The target is the bacterial response receiver CheY associated with MCPs of classes 40H and 40+24H.

Target sequence: MDVRVMLVDDEAMVRAAVEDMFRVKGGAITTAAGGEDCLAQLEAGFRGVILMDVMMPRMNGWATIREIVRRGLYEGNIIIMLTGIGEPDSQMEGLQEYVSDFLAKPIDPRQLYEAVQHYRLLLAEEAAPHV

Starting minibinder: QEKKEKKRREKRRALRRLFLFLLSLLKRRKREKKGDDDGDTEDVEDSIEQFLIIVDFVLSDDDDDDEEDEEDEEEIAEFKARAKAYKRLVRQ

The two are predicted to dock like this:
């Protein structure tokens, strides 16, 4: 199973903690420090499951998704949003169809891991030849 | 055999890093409670809770724990004890 996972979050300690969690449980992940870094990695060829934090400076998660779509980088990816209570819904207008799931903060790591593994399988099935 | 040993080393490394992050957050929490309101106290508390939850998940290795060495079990028990101690400190 070669489906990649990227965590997009501006907090270095959060990125490190989730990365360590996946390294231990299996299915190591890549991280991006913000929306610009996420876009750069997509331009460089990343495709897979994207865990997108909403609240990030300069380019928040919804703005990042908007740029992903505008640049034609969405195909081949599954996006899961990491949302806090009370975050504004107006920025998601017209973008809901690009988000496959929402996970509330504080993130339940078992739920996160299980959701990621589920969507990795879905992407792998879409890519797999008939056997 | 070598693959299992590498996995165990990664688990220990991850736990040590997670506890260093927790210690850093606990020190920040202590400074903020001692000082003036700077508006970050609740963010630190939320971060500590998040990290403790992640540590518990990493420690709750269900399928592979049955085959670990006695030495590995002892070290994991030490991490579990540390997590319990940190949870007690946060409740204060």

All structures and binding effects here are computed predictions, not experimental measurements.

The first variant is I53W/D61Y. Binder I53, on helix 2, rests against target P109, while loop residue D61 has no steady partner. On this prediction, the pair would make binding far weaker. No reliable bound structure emerges. Tryptophan may be too bulky beside the proline, but the two edits can't be separated.

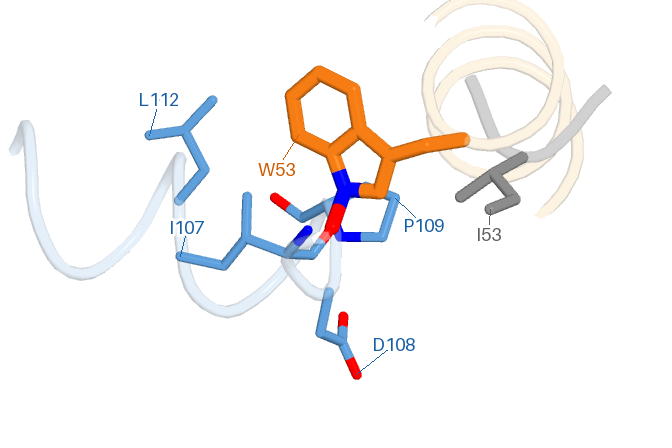
I53W near target I107, P109 and L112, with the old side chain gray, the new one orange and target residues blue. These views use one predicted model apiece and draw its polar contacts as dashes; a bond that most other predictions lack is treated as absent in the text.

I54F changes a helix 2 residue that touches target M21. Following this edit, the modelled complex shows impaired binding relative to the starting design. Its geometry is uncertain, though a rigid ring plausibly fits this hydrophobic spot less well than isoleucine.

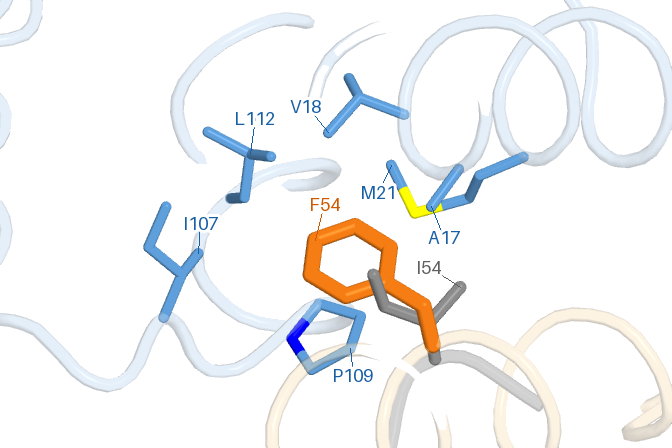
I54F among target A17, V18, M21 and P109.

On helix 1, A14Q replaces an alanine lying against target D20. If it is made, binding is likely to be poorer. The binder can't be placed with confidence; perhaps this close approach leaves little room beyond a methyl group.

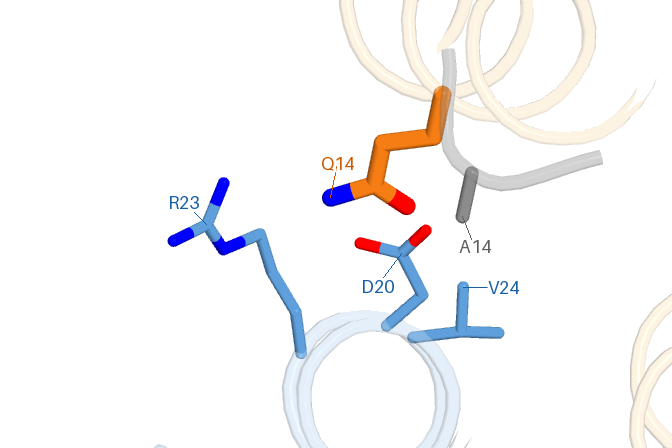
A14Q beside target D20, R23 and V24.

L18R/Q50M edits both helices. Binder L18 touches target A17, while Q50 lies against target P106 and I107 and hydrogen-bonds to the latter's backbone. Versus the current lead, still the starting design, this variant is predicted to be much the weaker binder. There is no dependable pose. Burying arginine's charge is a reasonable suspect, although methionine also gives up glutamine's hydrogen-bonding amide.

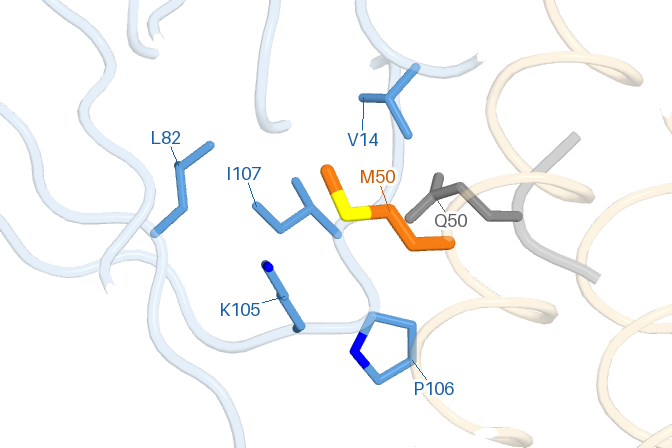
Q50M near target V14, P106 and I107.

F57I alters a helix 2 residue that contacts target M21, K25, P109, R110 and Y113, with a backbone hydrogen bond to K25. With this edit, the binder is expected to bind far worse. It finds no clear placement, and a shorter, branched side chain probably can't span the patch the ring covers.

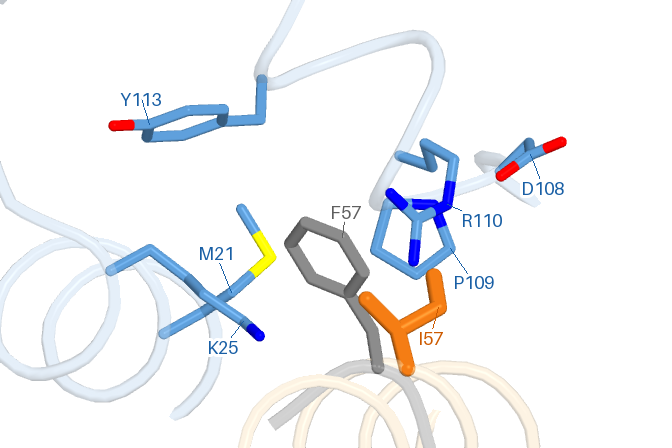
F57I laid onto the earlier design's pose, near target M21, K25, P109 and Y113.

R17E/F57V pairs another replacement of that ring with a charge reversal on helix 1. Binder R17 forms a salt bridge with target D20 but also sits near the like-charged target R23. On this prediction, the edits would make binding far weaker. The contacts are unresolved, and either edit could hurt: glutamate would face an acid, and valine is smaller still than isoleucine.

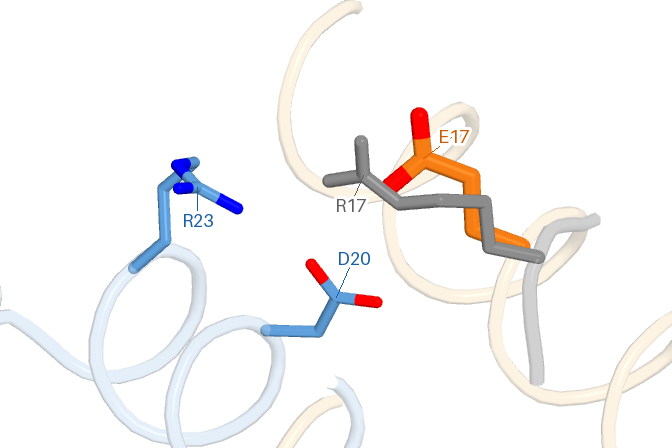
R17E laid onto the earlier design's pose, beside target D20 and R23.

K11E reverses the charge of a helix 1 lysine that leans on target V24. Following the edit, the computed complex shows impaired binding, with no settled arrangement. Lysine's long hydrocarbon stem may suit the valine better than a shorter acid does.

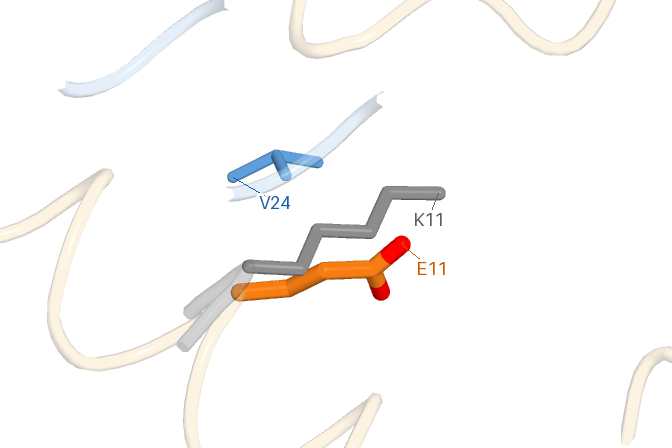
K11E next to target V24.

F57W enlarges the binder's ring against target M21, K25, P109, R110 and Y113. If it is made, binding is likely to be far poorer. With no trustworthy structure, contacts can't explain this; the indole may be hard to accommodate in this sequence.

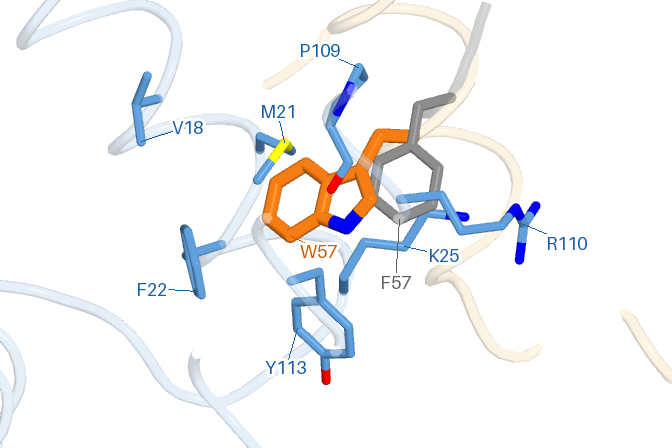
F57W laid onto the earlier design's pose, among target M21, F22, K25 and Y113.

E10Q neutralizes a helix 1 glutamate that touches target R23 and forms a salt bridge with it. Versus the current lead, E10Q is predicted to be the weaker binder. Its placement is uncertain, but glutamine is nearly the same size, which points to the lost charge.

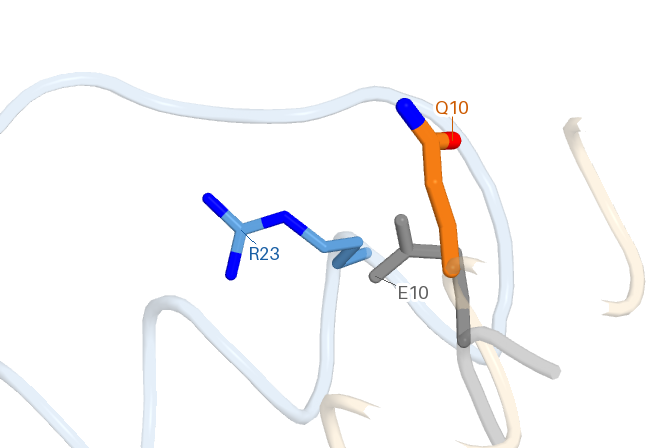
E10Q next to target R23.

A14Y/Q50D changes the binder's alanine at target D20 and its glutamine at target P106 and I107. With both edits, the binder is expected to bind far worse, and no convincing complex forms. Tyrosine could crowd helix 1, while aspartate would bring charge to a largely nonpolar patch. The starting design remains the current lead.

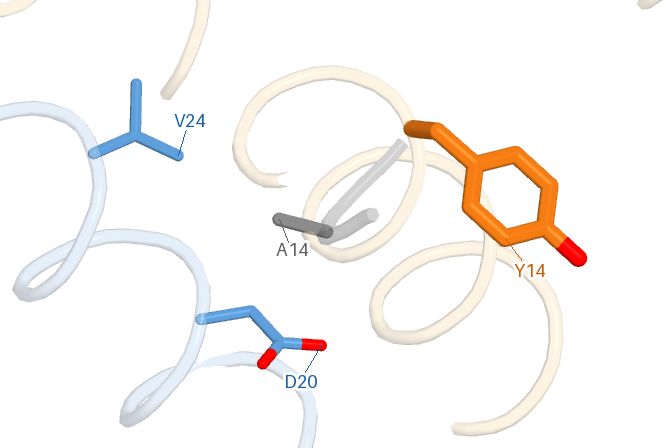
A14Y laid onto the earlier design's pose, beside target D20 and V24.

I53K puts lysine in place of the binder's isoleucine at target P109. On this prediction, it would make binding stronger. K53 keeps that contact and reaches target P106, which binder E49 now touches too. A flexible chain can probably lie along both prolines with its charge in water, a fit that bulky tryptophan may not manage. I53K is carried forward.

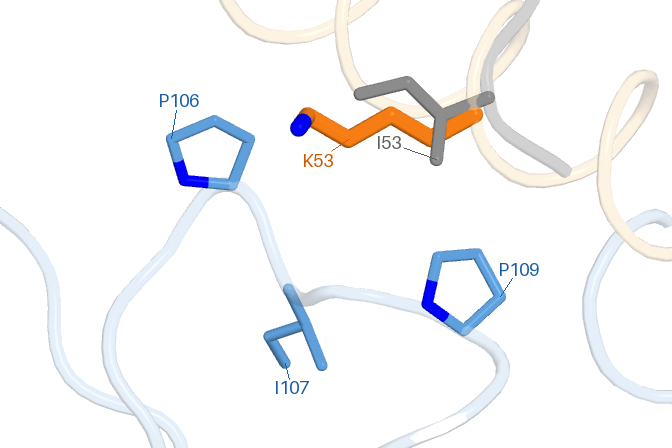
I53K beside target P106, I107 and P109.

E10D/Q50L builds on that design, where binder E10 touches target R23 without a salt bridge and Q50 still meets target P106 and I107, hydrogen bond included. Following these edits, the modelled complex shows improved binding. D10 stays against R23, L50 contacts target V14 and I107, and binder I54 picks up target A17. Hydrophobic packing may more than repay the lost hydrogen bond, though neither edit is tested alone. Both join the current lead.

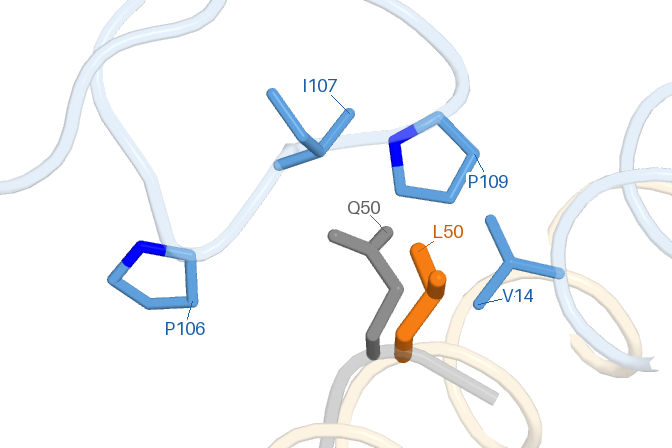
Q50L among target V14, P106, I107 and P109.

I54V trims a binder side chain that now touches target A17, M21 and P109. If it is made, binding is likely to be poorer. Valine keeps M21 and P109 but loses A17. Together with I54F, this suggests a space sized for isoleucine, which stays.

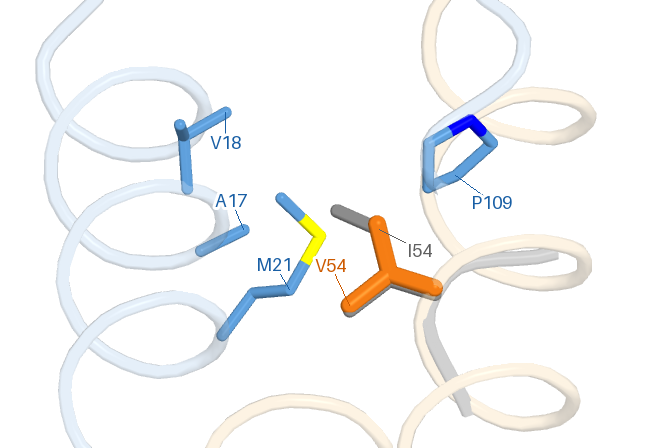
I54V among target A17, V18, M21 and P109.

R17Y replaces the binder's arginine that pairs with target D20 near target R23. Versus the current lead, this variant is predicted to be by far the weaker binder, and it lacks a well-defined pose. The salt bridge seems to be worth more than any relief from repulsion, which also fits R17E/F57V.

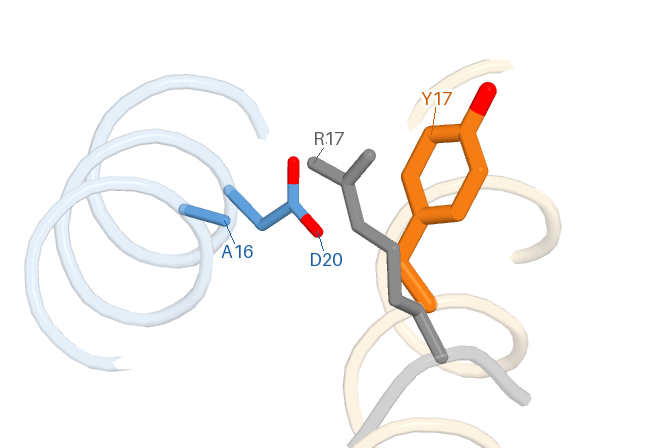
R17Y laid onto the earlier design's pose, near target A16 and D20.

F57W is now tried alongside E10D, Q50L and I53K, with binder F57 still contacting target M21, K25, P109, R110 and Y113. With this edit, the binder is expected to bind better. Tryptophan keeps those partners and the backbone hydrogen bond. Elsewhere, binder R28 gains a salt bridge to target E11, and binder D46 and V58 gain contacts with target P106 and V24, respectively. The same edit fares far worse in the starting design, so the intervening edits may let the helices settle in a way that accommodates the larger ring. F57W is kept.

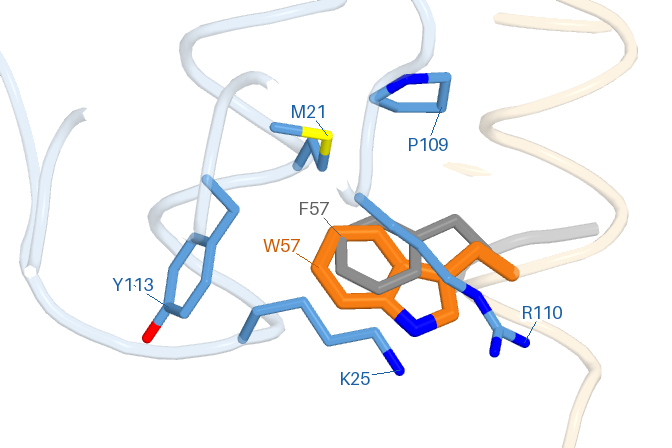
F57W among target M21, K25, P109, R110 and Y113.

D10S/F51Y changes the binder's aspartate at target R23 and a helix 2 phenylalanine covering target M13, V14 and A17. On this prediction, the pair would make binding far weaker. No new contacts can be trusted. Serine removes an acid, as E10Q does, and tyrosine may push a hydroxyl into a nonpolar patch; either could be responsible.

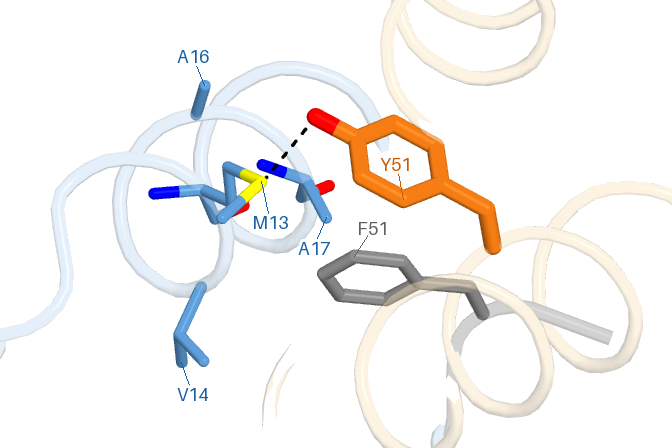
F51Y among target M13, V14, A16 and A17.

S24A/F51L replaces that same phenylalanine and a helix 1 serine that only grazes target M13. Following these edits, the computed complex shows essentially unchanged binding. Binder A24 now sits against M13, while L51 retains only target A17. Binder I54 gains target V18, D46 shifts from target P106 to K105, and V58 loses target V24. The gains and losses may cancel, and neither edit is kept.

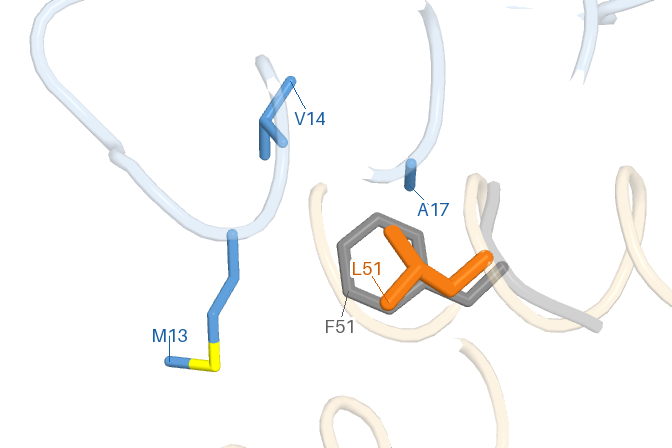
F51L beside target M13, V14 and A17.

The best design overall carries E10D/Q50L/I53K/F57W. It is predicted to bind far better than the start, with a confidently modelled interface.

Final sequence: QEKKEKKRRDKRRALRRLFLFLLSLLKRRKREKKGDDDGDTEDVEDSIELFLKIVDWVLSDDDDDDEEDEEDEEEIAEFKARAKAYKRLVRQ

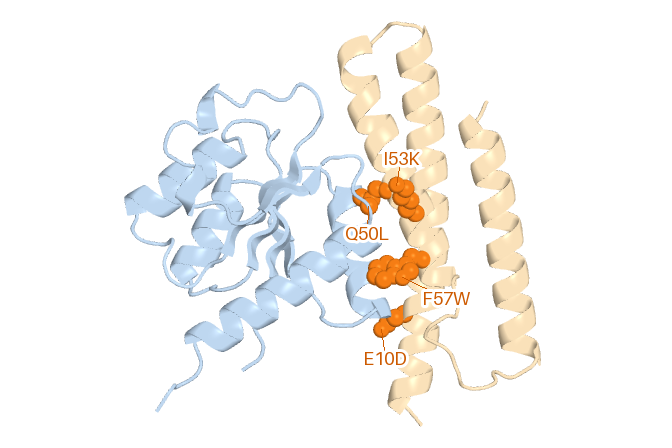
The whole final complex, with the target pale blue, the binder pale orange and side chains that differ from the start as orange spheres.

For this target, the predictions favor a hydrophobic face on binder helix 2: leucine at 50 against target I107 and P109 (tested only with E10D), isoleucine at 54 against target A17, M21 and P109, and an aromatic at 57 spanning target M21 to Y113. Tryptophan wins there only after the other edits, so a rejected edit can deserve a retest once its surroundings change. Binder position 53 suits lysine along the target's prolines, and 51 appears to suit a nonpolar side chain, either phenylalanine or, alongside S24A, leucine.

On helix 1, they favor an acid at 10 near target R23, lysine at 11 against target V24, a small residue at 14, and arginine at 17 paired with target D20. Binder L18, F21 and L25 cover the patch around target M13 and A17, although the latter two are never varied. The predictions argue against bulk at binder position 14, resizing 54, small branched residues at 57, removing the charges at 10 and 17, and, less certainly, adding charged or polar groups at 18 and 51.